Designing a minibinder against a DUF1364 protein

The target is a DUF1364 domain-containing protein from Devosiaceae: MMIRSQKILRSAKGQTCAFRFPGICNGGTETTVWAHLNGGRFGKGMGMKAHDVLGGHACFWCHRYIDGGHFTAPQMTDGEFFEGVLGGVTETYVRLIVAGLVIVPLDPERPASERAAKPRKPPEQRTKINSRNDWPTGQKIQSRNDLRKRERT

The starting design is a 63-residue minibinder: QSEYVYIKNGVLILNPPLSPYLARELKILLADLVRRRNGGKMSEAMSRRIDRRVDEMFAMLAQ

Folding the sequences together gives this model.
């Protein structure tokens, strides 16, 4: 049984690393992939398939560290590792919610699409307002006041 | 799949209360990461910590 979304997997392209393990993370965007948490060859309790959506945006080095590096050459305690992995998944999910790829409806008694307006709108749809491209000064900036919710992301 | 957690048009829908199923799967995965270092073992204190921290994550996402 597996919850899968290619859109979610592809969301990693171009993102900064959400895991940012100290001394490991490369700080860039070029190598970022979707890291599955089942990607390690697993500890002794192995064999469980993970849902594709349980993971996050990891640079090459953080991905390798999660997949095996912590087990062969640990650079932190298991508690620090666990918190780092969980923190990376958490930040990734915040990014996905902002991007509209994860929706957390306010009320569960209706289909999630009724509550799926967490991002007011995909940003790209607003580019048509002026029927030109990107860096308008003035009017388009006023949409920024809708960004007040971001202080928590 | 749960009626509370599913994929629609590539988007993950997490109905509140957030699905215990997905949280449980994440707890299992994180516990496996810890056990992998410890010969398949994990203390009860660490197990409770993982459970609590994952629940806190999903509660935060539901805000």
């Amino acid at each position: 049984m597996m919850i899968r979304s290619q859109k979610i997997l592809r969301s990693a392209k171009g993102q900064t690393c959400a895991f940012r393990f100290p001394g490991i993370c490369n700080g860039g965007t070029e190598t970022t992939v979707w890291a599955h948490l089942n990607g390690g060859r697993f500890g002794k309790g192995m064999g469980m398939k993970a849902h594709d959506v349980l993971g996050g945006h990891a640079c090459f080095w953080c991905h390798r560290y999660i997949d095996g590096g912590h087990f062969t050459a640990p650079q932190m305690t298991d508690g620090e590792f666990f918190e780092g992995v969980l923190g990376g998944v958490t930040e990734t999910y915040v990014r996905l919610i902002v991007a509209g790829l994860v929706i957390v409806p306010l009320d569960p008694e209706r289909p999630a699409s009724e509550r799926a307006a967490k991002p007011r709108k995909p940003p790209e749809q607003r580019t048509k307002i002026n029927s030109r491209n990107d860096w308008p000064t003035g009017q388009k900036i006023q949409s920024r006041n809708d960004l007040r919710k971001r202080e928590r992301t | 799949q749960s009626e509370y957690v599913y994929i629609k048009n590539g988007v993950l829908i997490l109905n509140p209360p957030l699905s215990p199923y997905l949280a449980r799967e994440l707890k299992i995965l994180l516990a496996d990461l810890v056990r992998r270092r410890n010969g398949g073992k994990m203390s009860e204190a660490m197990s409770r910590r993982i459970d609590r921290r994952v629940d806190e994550m999903f509660a935060m996402l539901a805000q």

The site combines a loop at target residues 100 to 106, a patch around His51 and Leu54, and a helix running from Asp78 to Ile97. The binder meets it with an N-terminal loop and two helices. The structures here are models, so every effect on binding is predicted rather than measured.

Each variant is compared with the parent sequence, the best design so far, and its edits are carried forward only if it improves on that parent. Edited residues always belong to the binder, and the residues they touch belong to the target.

What consequence do Ile7 to Gln, Arg36 to Tyr and Arg49 to Ser have for binding? Loop residue Ile7 rests on target Ile3, Arg4 and Ser5. In the first helix, Arg36 lies against Gly40, Phe42 and Phe71. In the second, Arg49 touches Phe82 and forms a salt bridge with Glu83.

Result: Predicted binding becomes much weaker, and the model finds no reliable placement for the binder. Losing a nonpolar contact and a charge pair may both matter, but the edits cannot be separated.

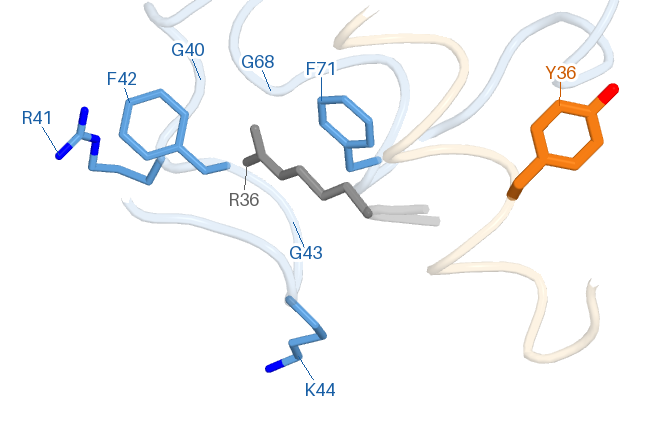
Arg36 to Tyr, overlaid on the parent pose near target Gly40, Phe42 and Phe71, with the old side chain gray, the new one orange and target residues blue. In every panel, a dashed line is a polar contact in that particular model; the text counts only contacts that most of the models share.

Is the variant with Arg37 to Tyr, Ile50 to Lys and Arg53 to Met worth pursuing? Arg37, in the first helix, pairs with target Asp78 and touches His70, Phe71 and Pro74. In the second helix, Ile50 and Arg53 both meet Phe82, and Arg53 also touches Leu86 and pairs with Glu83.

Result: No, it is predicted to bind far worse, with no dependable pose. Plausibly it suffers from leaving Asp78 unpaired and placing a charge against an aromatic ring.

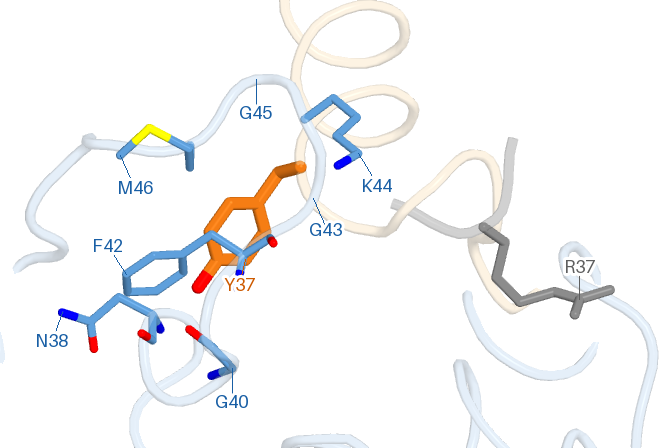
Arg37 to Tyr, overlaid on the parent pose, with target Asn38, Gly40 and Phe42.

Does the variant with Val11 to Arg and Leu30 to Phe gain or lose affinity? Val11 lies along target loop residues Leu101, Val102 and Ile103. Leu30, in the first helix, sits against Phe82, Val85 and Leu86.

Result: It loses predicted affinity. Arg11 keeps Leu101 and Ile103 and hydrogen bonds to the Gly100 backbone, while Phe30 adds a contact with Leu37. However, the binder shifts and its Leu33 leaves target Phe81. The larger ring may push the helix out of place.

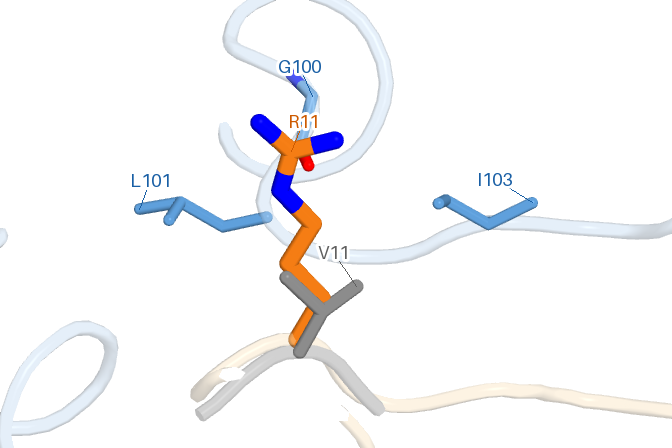
Val11 to Arg beside target Gly100, Leu101 and Ile103, with the parent overlaid on the new pose.

What is the binding verdict on Gly39 to Pro with Arg53 to Asn? Gly39, between the helices, makes no lasting contact. Arg53 spans target Phe82, Glu83 and Leu86.

Result: Unfavorable, with weaker binding predicted. Pro39 still sits clear of the target, and Asn53 only grazes Glu83 and Leu86. The binder moves, bringing its Val54 onto target Leu86. Asparagine may be too short to cover Phe82, or proline may strain the turn.

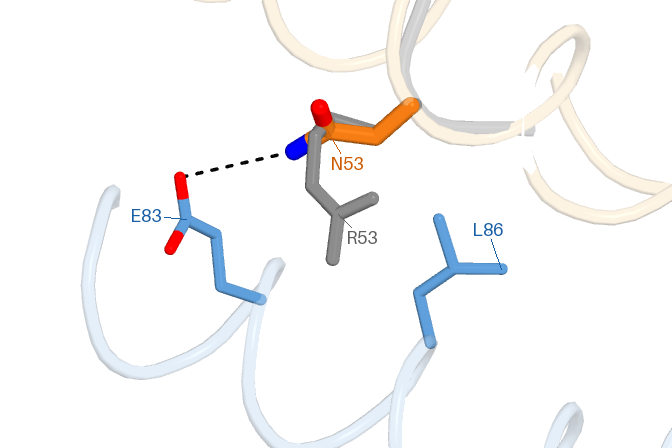
Arg53 to Asn near target Glu83 and Leu86, with the parent overlaid on the new pose.

How do Leu12 to Ser and Asn38 to Tyr affect binding? Leu12 nestles among target Val53, Tyr93 and Val102, while its backbone hydrogen bonds to those of Leu101 and Ile103. Asn38, just past the first helix, hydrogen bonds to Asp78.

Result: Predicted binding becomes far weaker, and no convincing complex emerges. Serine probably cannot fill the hydrophobic hollow, and tyrosine is a bulky substitute for a compact hydrogen bond donor.

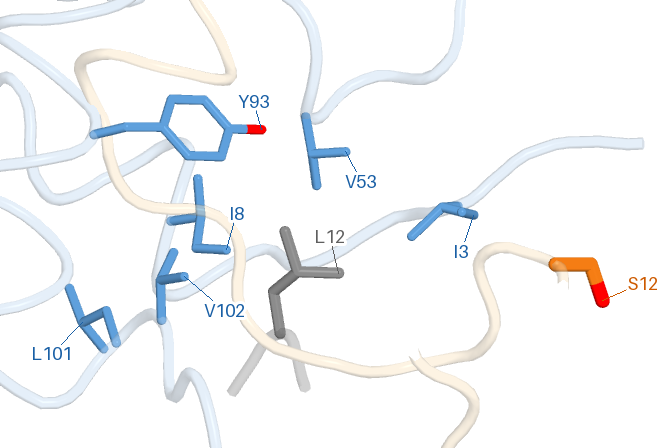
Leu12 to Ser, overlaid on the parent pose among target Val53, Tyr93 and Val102.

Is the variant with Lys8 to Asn, Leu18 to Val and Tyr21 to Val worth pursuing? Loop residue Lys8 and first-helix Leu18 have no regular partners. Tyr21 lies against target His51 and hydrogen bonds to it.

Result: Not for binding, which is predicted to stay about the same. None of the new residues holds a contact, so the link from Tyr21 to target His51 appears dispensable.

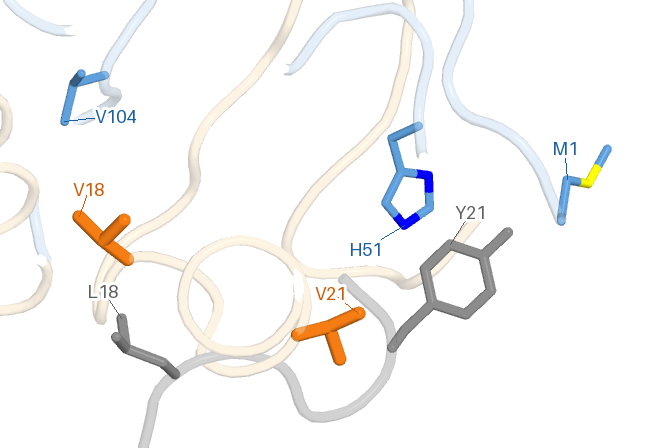
Tyr21 to Val and Leu18 to Val, with target Met1, His51 and Val104.

Do Gly40 to Asn and Met57 to Ser raise or lower affinity? Gly40, in the connecting loop, stays off the target. Met57 extends from the second helix to target Leu86, Val89, Thr90 and Tyr93.

Result: Predicted affinity falls sharply. Asn40 finds no partner, and Ser57 reaches only Thr90. As the binder shifts, its Tyr21 and Glu25 leave target His51, while its Leu14 and Met46 meet target Tyr93 and Phe82, respectively. The likeliest cause is the space left by the long, nonpolar methionine.

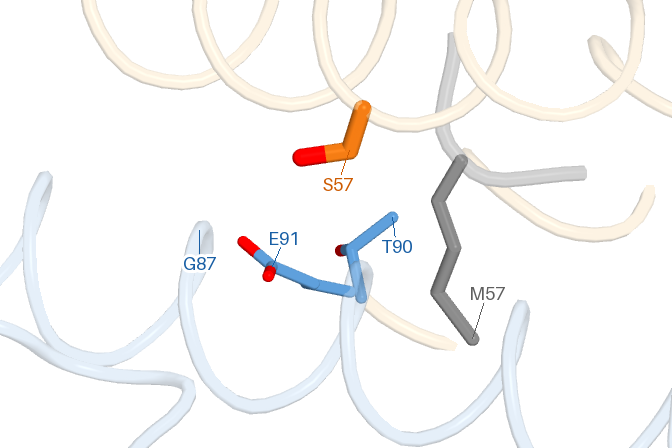
Met57 to Ser near target Gly87, Thr90 and Glu91, with the parent overlaid on the new pose.

What is the verdict on Leu33 to Val with Arg49 to Glu? Leu33, in the first helix, touches target Phe71, Phe81 and Val85. Arg49 lies against Phe82 and pairs with Glu83.

Result: Unfavorable, with much weaker binding predicted. Val33 keeps only Phe81, and Glu49 just brushes Phe82, which binder Met46 now touches in a shifted pose. Shorter hydrophobic reach and repulsion from target Glu83 could both contribute.

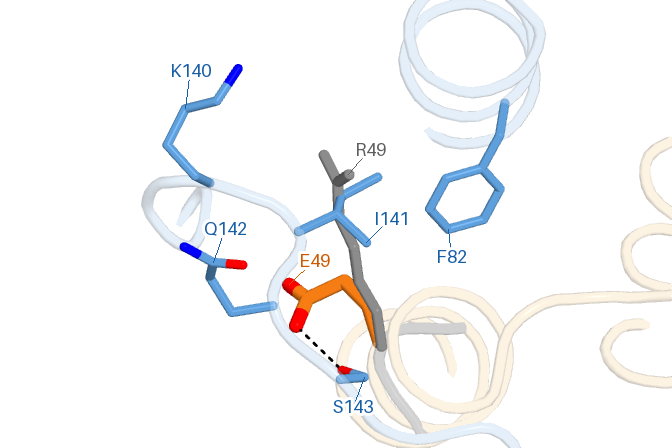
Arg49 to Glu near target Phe82, with the parent overlaid on the new pose.

What consequence do Tyr4 to Arg, Val11 to Arg and Met60 to Tyr have for binding? In the loop, Tyr4 touches target Pro108 and Val11 lies along Leu101 to Ile103. Met60, late in the second helix, only skims Thr90 and Val94.

Result: Predicted binding becomes stronger, and this variant is the new parent sequence. In an adjusted pose, Arg4 has no steady partner, Arg11 lies on Leu101 and Ile103, and Tyr60 settles on Thr90. The ring may cover the target helix better, though no edit is isolated. Arg11 also appeared in a weaker variant, which casts further suspicion on the Phe30 that accompanied it.

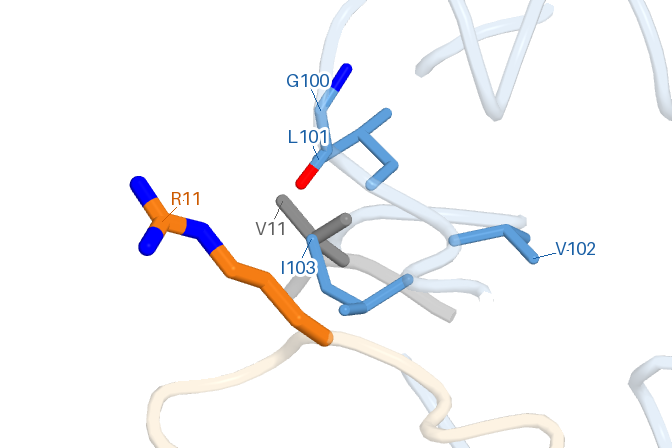
Val11 to Arg beside target Gly100, Leu101, Val102 and Ile103.

Is the variant with Tyr6 to Val and Arg37 to Leu worth pursuing? Loop residue Tyr6 has no consistent contact. Arg37 touches target His70, Phe71 and Pro74 and forms a salt bridge with Asp78.

Result: No, it is predicted to bind far worse, and its placement is uncertain. Like the earlier tyrosine, leucine cannot answer the charge of Asp78. This suggests a need for arginine here, although Val6 might disturb the binder's own loop.

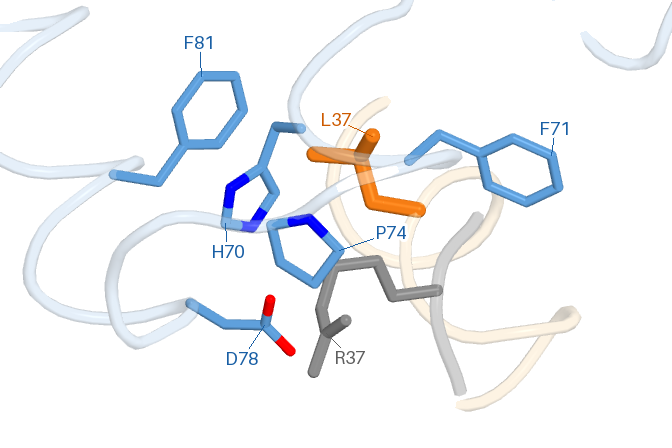
Arg37 to Leu, overlaid on the parent pose near target His70, Phe71 and Asp78.

Does the variant with Leu29 to Tyr, Met46 to Pro and Arg49 to Ile gain or lose affinity? First-helix Leu29 rests on target Leu37 and Leu54. In the second helix, Met46 skims Asp78 and Gly79, and Arg49 meets Phe82 and Glu83.

Result: It loses a great deal of predicted affinity. Tyr29 trades Leu54 for Asn38, Pro46 has no steady contact, and Ile49 keeps only Phe82. The binder shifts and loses contacts with target His51 and His70, along with its hydrogen bond from Asn38 to target Asp78. Extra bulk, a proline in a helix and the missing salt bridge are all plausible causes.

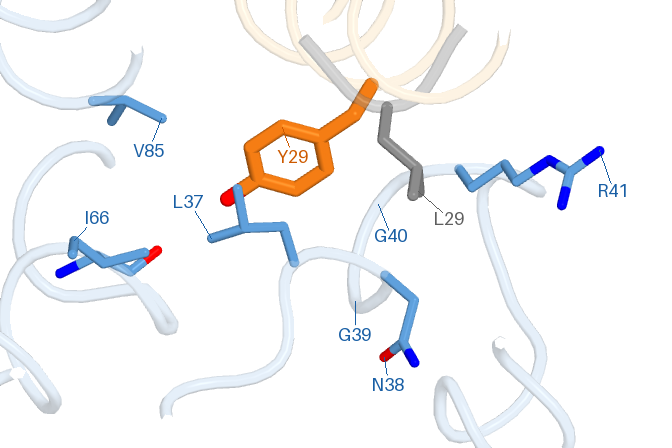
Leu29 to Tyr near target Leu37, Asn38, Ile66 and Val85.

What is the binding verdict on Val5 to Asp with Asn15 to Thr? Both sit in the N-terminal loop, where Val5 now has no stable contact and Asn15 grazes target Pro105.

Result: Favorable, with stronger binding predicted, so this becomes the parent sequence. Asp5 and Thr15 engage the target no more than their predecessors, so their own contacts do not explain the gain. Elsewhere, binder Glu25 gains a hydrogen bond to target His51. Binder Arg37 gains hydrogen bonds to target Tyr65 and the Met76 backbone, as the contacts with His70 and Phe71 lapse.

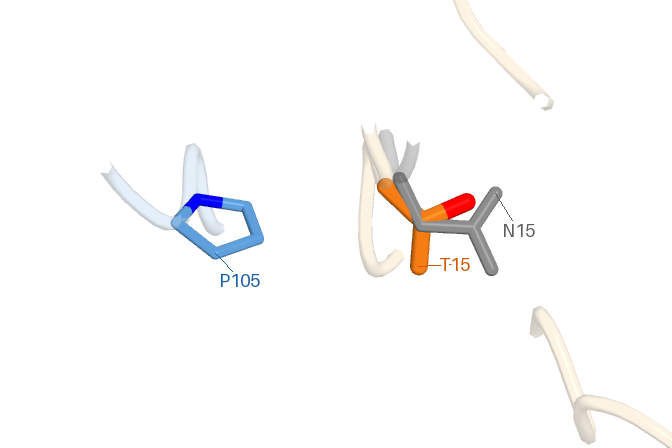
Asn15 to Thr beside target Pro105.

How do Tyr21 to Phe and Leu29 to Pro affect binding? Tyr21 now hydrogen bonds to the backbone of target Met1 and touches His51. Leu29 lies on Leu37 and Leu54.

Result: Predicted binding becomes far weaker, with no trustworthy pose. Since position 21 tolerated valine earlier, proline is the likelier cause, as it can both kink the helix and remove hydrophobic contact.

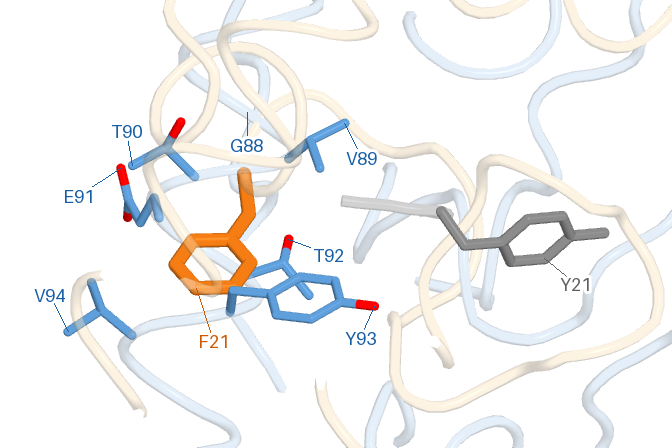
Tyr21 to Phe, overlaid on the parent pose, with target Val89, Thr90 and Tyr93.

Is the variant with Glu25 to Asp and Arg53 to Lys worth pursuing? Glu25, in the first helix, hydrogen bonds to target His51. Arg53 touches Phe82 and Leu86 and pairs with Glu83.

Result: Not for binding, which is predicted to be essentially unchanged. Asp25 keeps the hydrogen bond. Lys53 keeps Phe82 but not the salt bridge, and binder Leu30 and Val54 take up target Leu86. That particular charge pair therefore seems optional when a long side chain remains.

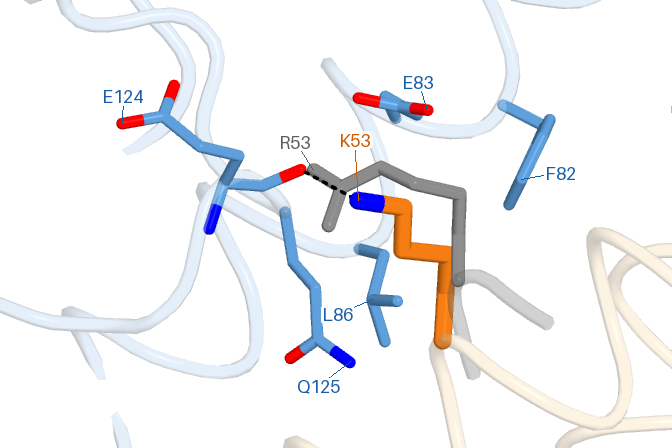
Arg53 to Lys near target Phe82, Glu83 and Leu86.

Do Arg11 to Val, Ile13 to Leu and Leu22 to Ser raise or lower affinity? Arg11 touches target Leu101 and Ile103, and its loop neighbor Ile13 touches Ile103 and Pro105. First-helix Leu22 covers Val53 and Leu54.

Result: Predicted affinity drops steeply, and the model cannot place the binder with confidence. Val11 was compatible with the starting pose and Leu13 is a conservative swap, so suspicion falls mainly on a small polar serine facing a hydrophobic patch.

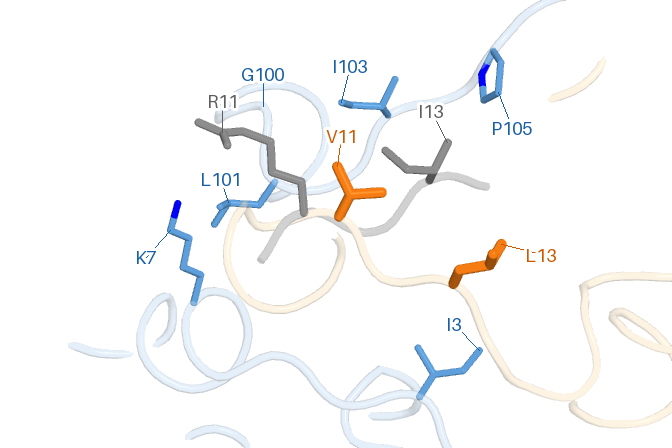
Arg11 to Val and Ile13 to Leu, overlaid on the parent pose near target Leu101, Ile103 and Pro105.

What is the verdict on Tyr21 to Met with Leu22 to Ala? Tyr21 meets target Met1 and His51, and Leu22 covers Val53 and Leu54.

Result: Unfavorable, with far weaker binding predicted. Met21 only brushes Ile3 and His51, and Ala22 scarcely reaches Leu54. Binder Tyr6 picks up target Ile3, but the hydrogen bonds from binder Glu25 and Arg37 to target His51 and Tyr65 disappear. Together with the serine variant, this suggests that position 22 needs hydrophobic bulk.

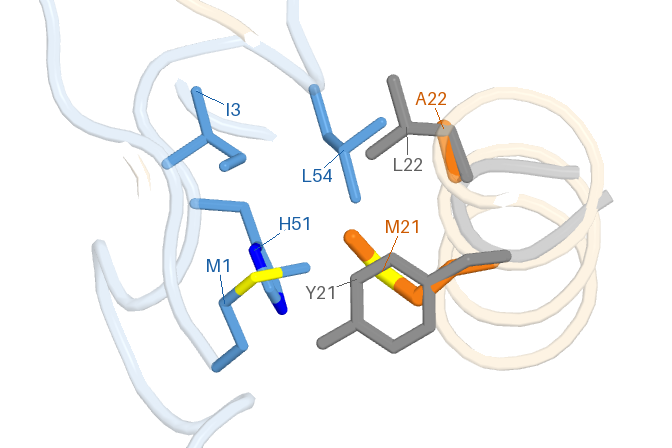
Tyr21 to Met and Leu22 to Ala near target His51 and Leu54, with the parent overlaid on the new pose.

What consequence do Asp32 to His, Arg49 to His and Leu61 to Trp have for binding? First-helix Asp32 touches target Gly39. Arg49 meets Phe82 and pairs with Glu83, and Leu61, near the binder's end, rests on Tyr93 and Ile97.

Result: Predicted binding becomes weaker. His32 adds a hydrogen bond to the Gly40 backbone, and His49 keeps Phe82 but replaces the salt bridge with a hydrogen bond. Trp61 swaps Ile97 for Thr90, which binder Tyr60 no longer touches. Crowding by tryptophan or the lost charge may outweigh the new bond.

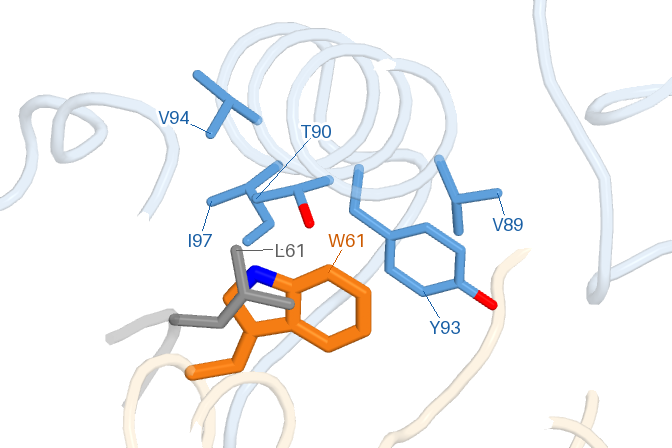
Leu61 to Trp near target Thr90, Tyr93 and Ile97.

The best design overall carries Tyr4 to Arg, Val5 to Asp, Val11 to Arg, Asn15 to Thr and Met60 to Tyr. Its interface is confidently modeled, and it is predicted to bind better than the starting design: QSERDYIKNGRLILTPPLSPYLARELKILLADLVRRRNGGKMSEAMSRRIDRRVDEMFAYLAQ

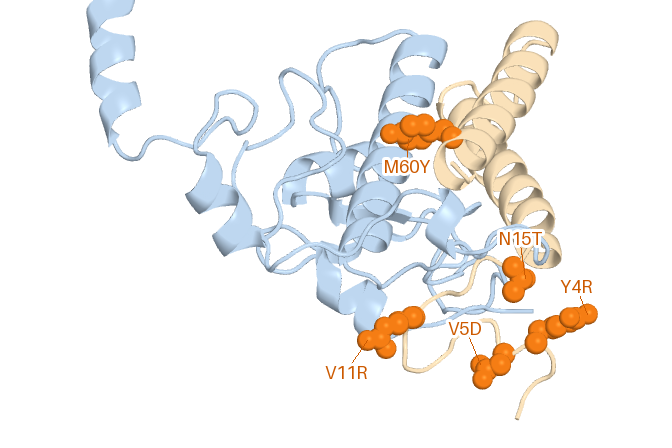
The final complex, with the target pale blue, the binder pale orange and side chains that differ from the start as orange spheres.

Because edits always came in groups, what this target wants is inferred from patterns. The predictions favor a binder loop that pairs backbones with target Leu101 and Ile103 and sets Leu12 among target Val53, Tyr93 and Val102. They also favor a run of aliphatic side chains, with binder Leu22 and Leu29 over target Leu54, and binder Leu30, Leu33, Met57 and Leu61 along the target helix from Phe81 to Ile97.

For polar contacts, the predictions favor binder Arg37 and Asn38 at target Asp78, and binder Arg49 at target Glu83. Binder position 53 accepts arginine or lysine against target Phe82, position 25 accepts either acid, and position 21 tolerates valine. Both improvements came from edits at the edges of the interface, including a tyrosine at binder position 60. The predictions disfavor shrinking the central hydrophobic side chains, swapping the leucines for large rings, removing the positive charge at binder position 37 or 49, and putting proline inside either helix.